A binder for the probable plastid-lipid-associated protein 11 (PAP11) of Arabidopsis thaliana chloroplasts faces a mixed surface. Aromatic and aliphatic side chains lie among lysines and glutamates, so covering the oily groups also means accommodating the charges beside them.

The target sequence: CSIFANPAQRAKRKLLELISEEDRGLRTQKDPKKRDEIVNAIESMTVIGRSSITTDDSLSATWRLLWTTEKEQLFIIEKAGLFGTTAGDVLQVIDVNKRILNNVITFPPDGVFFVRSDIDIASPQRVNFRFNSAVLRGKNWELPLPPFGKGWFENVYMDGEIRVAKDIRGDYLIVDRAPYNWTESFV

The starting minibinder, 95 residues long: SPETYLEQAKELLREAIELARQAVELDRAGNYQEALDLYFQAIWKLLRALFELELALEQETDPSRREQLERLIKELEDKIREYEERARQLRELLS

Folding the sequences together gives this model.
């Protein structure tokens, strides 16, 4: 029982409960009613987060995917079996001071799909990004891939635990702060 | 629309087939590193094509067209596995 839960904390709890069994969004893709429920809960978080600054130093973190509607990301997660593996943690690694965003899909034990991006802060809640390079890496090999794409996302809610974002394509992203730091390593 | 996604998938497929053809030629010539790079580029385009086909299938309601898309999806998945297996073999030869 939360002695001091406020409406914002209750709205956050509801959102996290709604997404908890959705397999990061794979199940949601097949359930429009559930998607609508989650989007409505996201709109509540948007209202709570309105006018906050979500692009300060606290945005710098290793963020771990909880739920998304972004079809390309979900596709890669779903198709990991074609490579004899399953997708592990899916990450956004952001460093505001260095102006970088790395999108990472892990494929245990040794695989990673990694996209490097430059970012710039466009407003108190909006981040512009441009993909610079992409790499598909295995145990003893690495394949650079052509970079593609640019856009923006808005962090409509952020606190010490989670971040909720909307992007230029109308997709949603919900992430939490990973209990570890992920860094690019060739060793 | 299903038609738009299918059209995009066909273009990506054409590009992937050409890359794979070039990869096979290099593979047969013993230029394994160059072949490996082209196999992975082909695989990447096949994955993008597969993504477009799954979007088309998601929006397609006609049972006959859905079955056609499902067959094409399976065919592309088989090609991806084939090229990935050869790429893995080439990695062993180069190591």
């Amino acid at each position: 029982c939360s002695i001091f839960a406020n409406p914002a904390q209750r709205a956050k709890r509801k959102l996290l409960e709604l997404i908890s069994e959705e397999d990061r969004g794979l199940r949601t893709q097949k359930d429009p009613k559930k998607r609508d429920e989650i989007v409505n809960a996201i709109e509540s978080m948007t209202v709570i987060g309105r006018s906050s600054i979500t692009t300060d130093d606290s945005l710098s973190a290793t963020w771990r995917l909880l739920w998304t509607t972004e079809k390309e990301q979900l596709f890669i997660i779903e198709k990991a079996g074609l490579f004899g593996t399953t997708a592990g943690d899916v990450l956004q690694v952001i460093d505001v001071n260095k102006r970088i965003l790395n999108n990472v899909i892990t494929f245990p034990p040794d695989g990673v799909f990694f996209v490097r991006s430059d970012i710039d802060i466009a407003s108190p809640q909006r981040v512009n990004f441009r993909f610079n390079s992409a790499v598909l890496r295995g145990k003893n090999w690495e394949l650079p891939l052509p970079p593609f794409g640019k856009g923006w996302f808005e962090n409509v809610y952020m606190d010490g635990e989670i971040r909720v974002a909307k992007d230029i394509r109308g997709d949603y992203l919900i992430v939490d702060r990973a209990p570890y730091n992920w860094t690019e390593s060739f060793v | 629309s299903p038609e738009t996604y299918l059209e995009q998938a066909k273009e990506l497929l054409r590009e992937a087939i050409e890359l794979a053809r070039q990869a096979v030629e290099l593979d047969r010539a013993g230029n394994y590193q160059e072949a490996l790079d082209l196999y992975f580029q082909a695989i990447w385009k096949l994955l993008r094509a597969l993504f477009e086909l799954e979007l088309a299938l998601e929006q397609e309601t006609d049972p006959s067209r859905r079955e056609q898309l499902e067959r094409l999806i399976k065919e592309l998945e088989d090609k991806i596995r084939e090229y990935e297996e050869r790429a893995r073999q080439l990695r062993e030869l180069l190591s």

Every structure and binding outcome here is computed, not measured. The binder's second helix lies across the target's helical residues Lys71, Phe75, Lys79 and Phe83 and reaches its neighbouring strands. The third helix meets target Leu82, Phe83 and a loop bearing Asn140 and Trp141. Each mutant derives from the parent sequence, the best binder so far.

After mutation of arginine 81 to leucine and glutamate 84 to phenylalanine, the binder is predicted to hold the target far more tightly. In the third helix, Leu81 largely withdraws from target Leu82, while Phe84 takes over the contact with target Phe83, joined by binder Ile80. Replacing a carboxylate beside that ring plausibly outweighs the lost packing. Both mutations are kept.

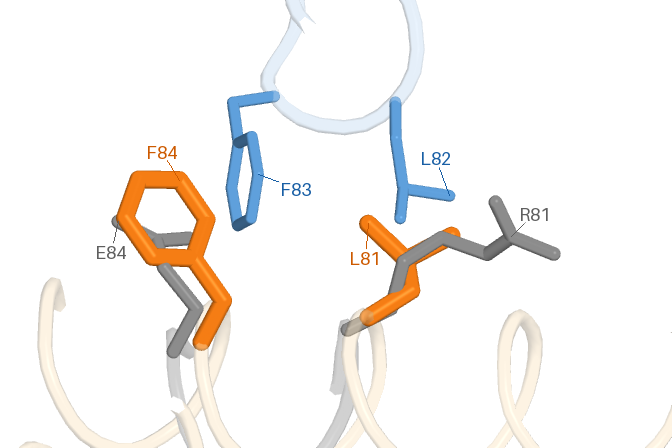
Arginine 81 to leucine and glutamate 84 to phenylalanine near target Leu82 and Phe83, with old side chains gray, new ones orange and target residues blue. Throughout, dashed lines are the polar contacts of just the one model drawn; the discussion ignores those that don't recur across predictions.

Following leucine 81 to arginine and arginine 91 to glutamate, modelled binding is far stronger. Restored Arg81 again rests on target Leu82. Where Arg91 simply leaned on target Trp141, Glu91 hydrogen-bonds to that residue and to the backbone of target Asn140. Either change may contribute, and both enter the parent sequence.

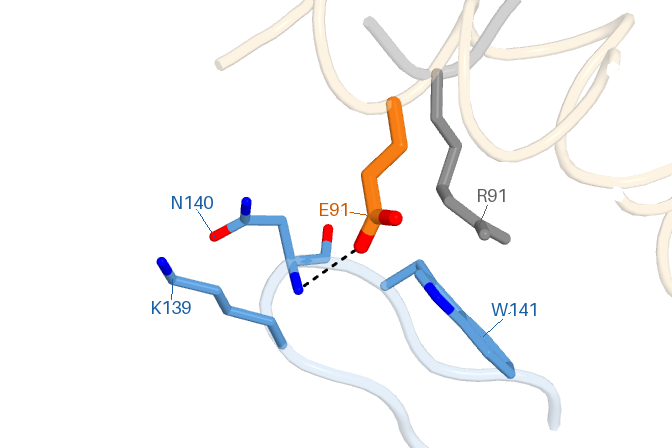
Arginine 91 to glutamate beside target Lys139, Asn140 and Trp141.

Leucine 36 to methionine, tryptophan 44 to phenylalanine and leucine 50 to aspartate probably leave predicted affinity unchanged. Along the second helix, position 36 remains out of steady contact, Phe44 keeps target Leu145 but trades Phe113 for Phe148, and Asp50 turns packing against target Lys79 into a salt bridge. These exchanges may be neutral or may cancel. The parent sequence stands.

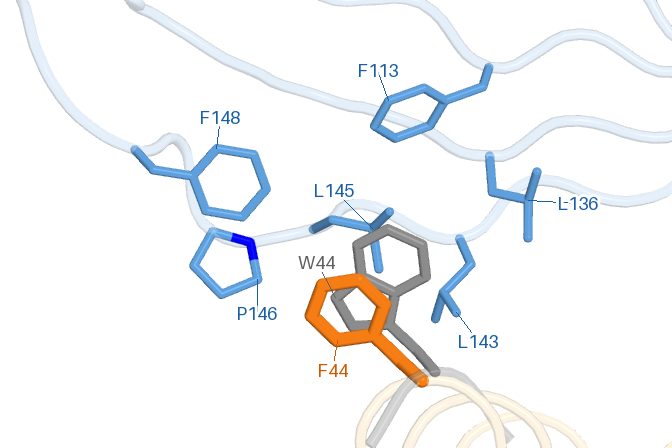
Tryptophan 44 to phenylalanine among target Phe113, Leu145 and Phe148.

For isoleucine 43 to aspartate, phenylalanine 51 to methionine, glutamate 58 to tyrosine and glutamate 91 to serine, the prediction is weaker binding. Asp43 scarcely reaches target Phe83, which isoleucine covered. Target Lys71 loses both the Phe51 contact and the Glu58 salt bridge, and Ser91 lacks glutamate's hydrogen bonds to the loop. Any of these losses could matter, and the mutant is dropped.

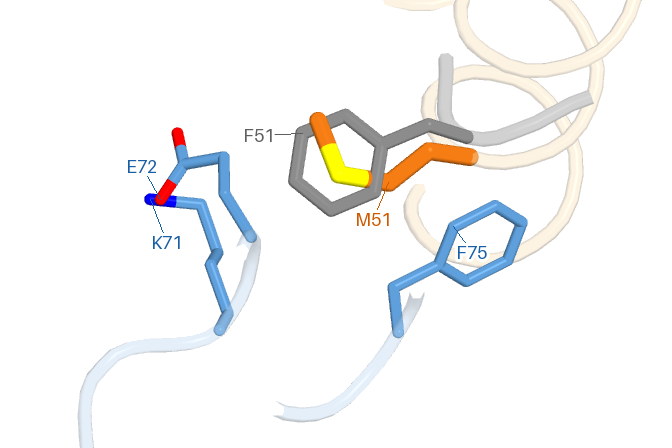
Phenylalanine 51 to methionine beside target Lys71, Glu72 and Phe75.

After isoleucine 17 to lysine, leucine 26 to glutamate, aspartate 37 to leucine, leucine 47 to phenylalanine and leucine 93 to lysine, the computed hold is slightly tighter. Phe47 retains leucine's contacts with target Phe75 and Phe83 and adds Ile76 and Lys79, suggesting that a ring fills this space better. Leu37 newly grazes target residues 141 to 143, while the other positions make no lasting contact. All five mutations carry forward.

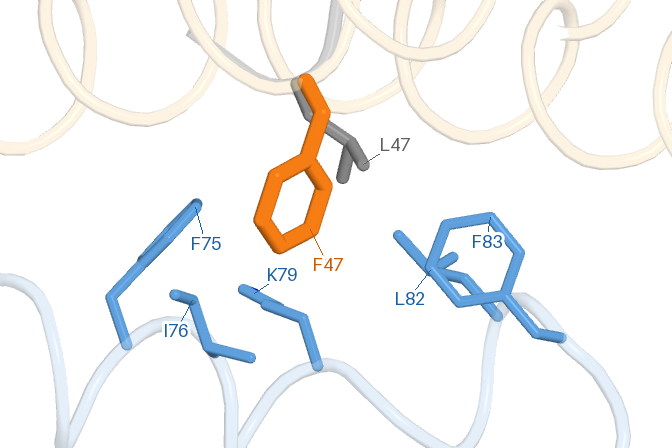
Leucine 47 to phenylalanine among target Phe75, Ile76, Lys79 and Phe83.

With glutamine 41 to tryptophan, phenylalanine 51 to methionine, leucine 55 to tryptophan and arginine 81 to methionine, the mutant is expected to bind more weakly. Trp41 extends from target Leu143 to Leu145 and Pro146, Trp55 settles on target Lys71 and Glu72, and Met81 keeps target Leu82. However, Met51 loses target Lys71, and binder Glu58 loses its salt bridge there. Added bulk apparently fails to compensate, and the parent sequence stays.

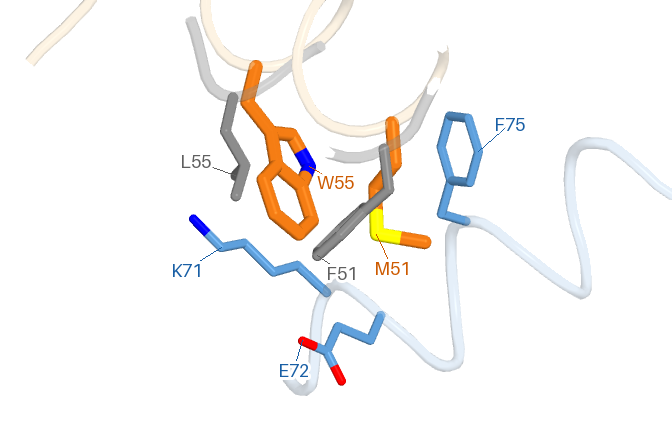
Phenylalanine 51 to methionine and leucine 55 to tryptophan near target Lys71, Glu72 and Phe75.

Phenylalanine 47 to tryptophan, glutamate 54 to isoleucine and phenylalanine 84 to leucine bring a large predicted impairment. Trp47 and Leu84 keep their predecessors' partners, though perhaps with a poorer fit. Ile54 still touches target Phe75 but cannot form a salt bridge with Lys79, and binder Glu91 loses a hydrogen bond to the target's Lys139 backbone. The causes cannot be separated, and none of the mutations is retained.

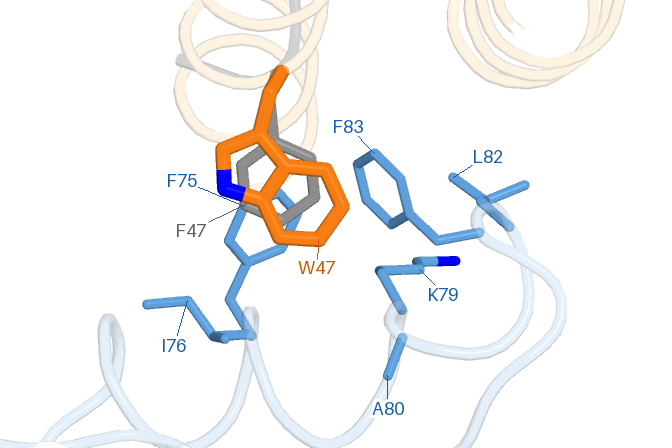
Phenylalanine 47 to tryptophan among target Phe75, Ile76, Lys79 and Phe83.

For leucine 37 to tyrosine with phenylalanine 84 to leucine, the computed verdict is worse. Tyr37 lies against target Leu143 and Pro144, where leucine only skimmed the surface, but binder Leu36 and Gln41 lose target Trp141 and Leu143, respectively. Leu84 still meets target Phe83. Tyrosine may displace its neighbours, or leucine may cover less than a ring does. The parent sequence is unchanged.

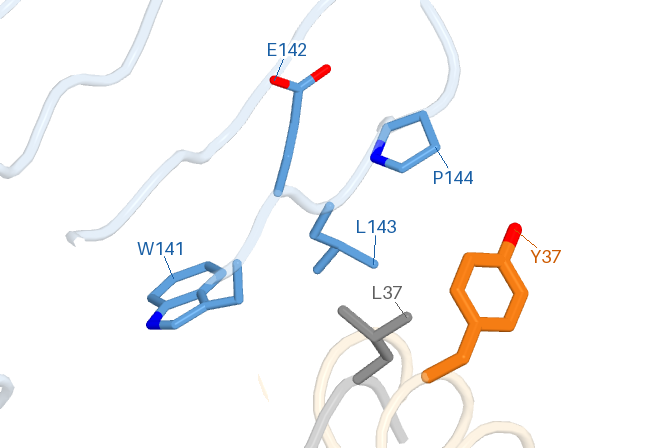
Leucine 37 to tyrosine beside target Trp141, Glu142, Leu143 and Pro144.

After valine 24 to lysine, leucine 38 to lysine, arginine 48 to methionine, phenylalanine 84 to methionine and arginine 88 to tyrosine, the modelled grip tightens. Positions 24, 38 and 48 have no stable target contact before or after, and Met84 preserves packing against target Phe83. Tyr88 hydrogen-bonds to that residue's backbone, whereas arginine had no steady partner. This bond is a plausible contributor, and the whole set is adopted.

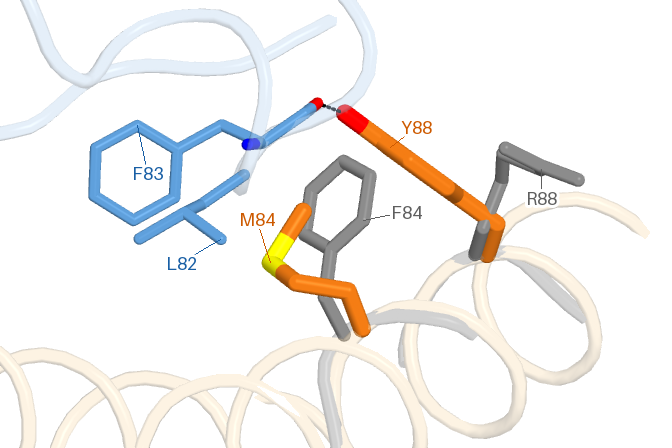
Phenylalanine 84 to methionine and arginine 88 to tyrosine near target Leu82 and Phe83.

Following phenylalanine 40 to threonine, arginine 81 to leucine, methionine 84 to tryptophan and glutamate 91 to aspartate, predicted binding weakens. Thr40 offers target Trp141 a smaller surface, and Leu81 nearly leaves target Leu82. Trp84 spans target Phe83 and Trp141, but binder Tyr88 loses its hydrogen bond. Asp91 shifts hydrogen bonding from target Lys139 and Trp141 to Asn140. The new contacts seem not to repay the losses, and the mutant is set aside.

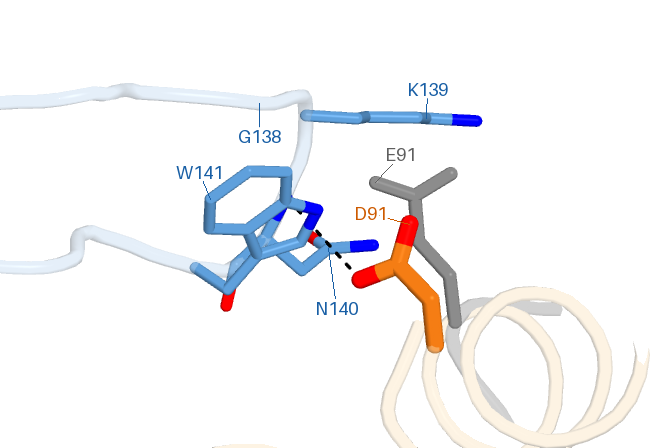
Glutamate 91 to aspartate beside target Lys139, Asn140 and Trp141.

Leucine 37 to tyrosine, phenylalanine 47 to isoleucine, isoleucine 80 to methionine, methionine 84 to isoleucine and serine 95 to aspartate sharply impair computed binding. Ile47 retains only target Phe83, surrendering Phe75, Ile76, Lys79 and Leu82, which probably explains part of the decline. Tyr37 loses target Trp141, Met80 and Ile84 keep their partners, and terminal Asp95 gains a hydrogen bond to target Asn140. The parent sequence remains.

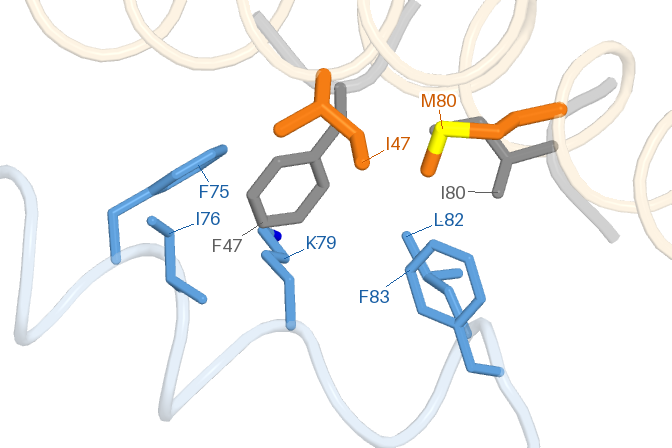
Phenylalanine 47 to isoleucine and isoleucine 80 to methionine near target Phe75, Leu82 and Phe83.

For lysine 24 to valine, tryptophan 44 to tyrosine, lysine 45 to glutamate, methionine 48 to tryptophan and leucine 55 to glutamate, the prediction is better binding. Tyr44 maintains contact with target Phe113 and Leu145, Trp48 newly reaches target Glu72 and Ile76, and positions 24 and 45 remain unengaged. Glu55 forms a salt bridge with target Lys71, which leucine only brushed, so charge pairing may contribute. All five join the parent sequence.

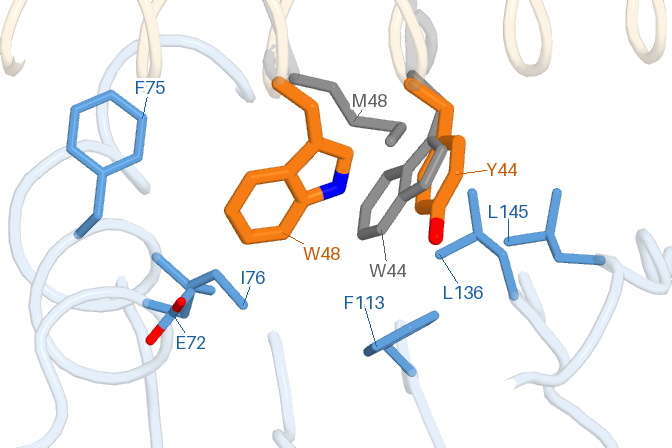
Tryptophan 44 to tyrosine and methionine 48 to tryptophan near target Glu72, Ile76, Phe113 and Leu145.

After glutamate 54 to tyrosine, the binder is predicted to hold on about as tightly as the parent sequence. Tyrosine keeps target Phe75 and replaces the salt bridge to target Lys79 with packing and a hydrogen bond. Lysine offers both a hydrocarbon stem and a charged tip, which may explain why either partner serves. Glutamate stays.

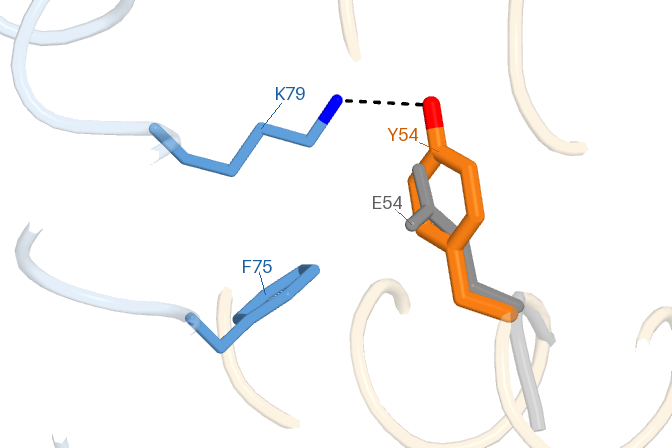
Glutamate 54 to tyrosine beside target Phe75 and Lys79.

Following glutamine 41 to methionine and tyrosine 44 to phenylalanine, modelled binding is about as strong as before. Met41 touches target Leu143 as glutamine did, while Phe44 keeps target Leu145 and loses Phe113. The tyrosine hydroxyl appears dispensable in this pairing, and neither mutation is taken up.

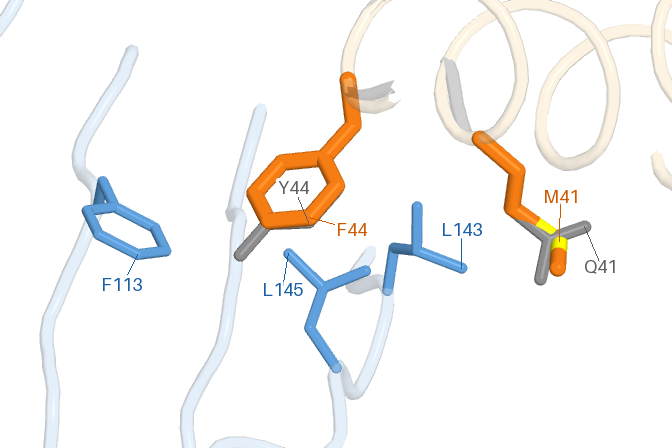
Glutamine 41 to methionine and tyrosine 44 to phenylalanine near target Phe113, Leu143 and Leu145.

Tryptophan 48 to glutamine probably makes no difference to predicted affinity, although the contacts with target Glu72 and Ile76 disappear. That packing seems to add little, suggesting that the gain on its introduction owed more to the accompanying mutations. The parent sequence keeps tryptophan.

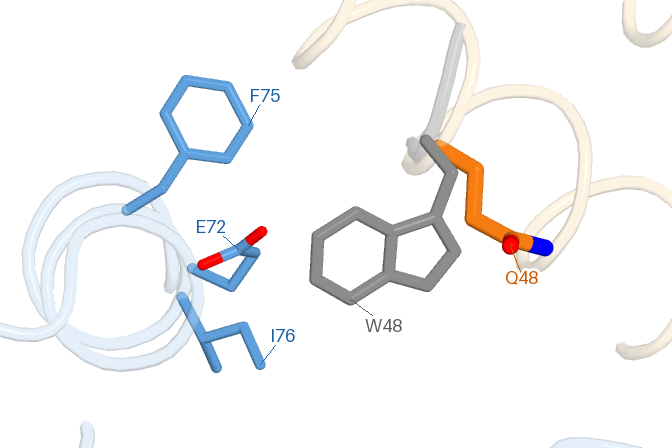
Tryptophan 48 to glutamine beside target Glu72, Phe75 and Ile76.

The best design overall is the mutant that introduces Tyr44, Trp48 and Glu55, and it is predicted to bind far better than the start, with a confidently modelled interface: SPETYLEQAKELLREAKELARQAVEEDRAGNYQEALLKYFQAIYELFWALFELEEALEQETDPSRREQLERLIKELEDKIREYMERAYQLEEKLS

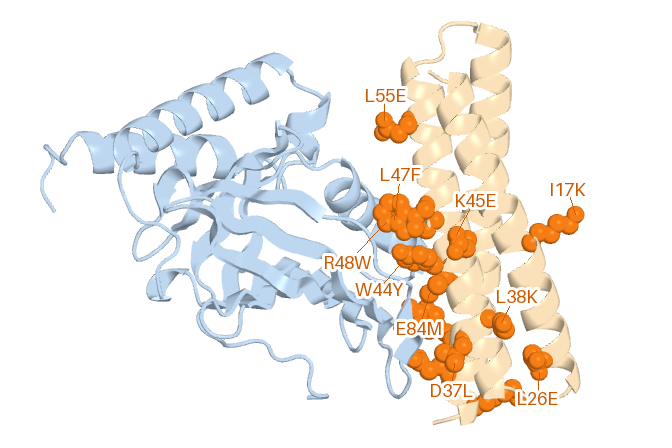
The final complex, with the target pale blue, the binder pale orange and side chains that differ from the start as orange spheres.

The predictions favor a hydrophobic centre with polar partners around it, although grouped mutations leave most individual roles inferred. On the binder's second helix, Phe47, Ile43 and Phe51 cover the target's helical patch, Phe40 meets target Trp141, and position 44 accepts several aromatic rings. Glutamates at 55 and 58 pair with target Lys71, while glutamate or tyrosine at 54 engages target Lys79. On the third helix, the favored designs place Arg81 against target Leu82, methionine or phenylalanine at 84 against target Phe83, and Tyr88 and Glu91 within hydrogen-bonding reach of the target backbone.

The predictions disfavor combinations that put isoleucine or tryptophan at 47, methionine at 51, tyrosine at 37, or leucine, isoleucine or tryptophan at 84, as well as those that shorten Glu91 or strip polar partners from the target's lysines. Extra bulk alone, even when it adds contacts, is no dependable route to stronger predicted binding.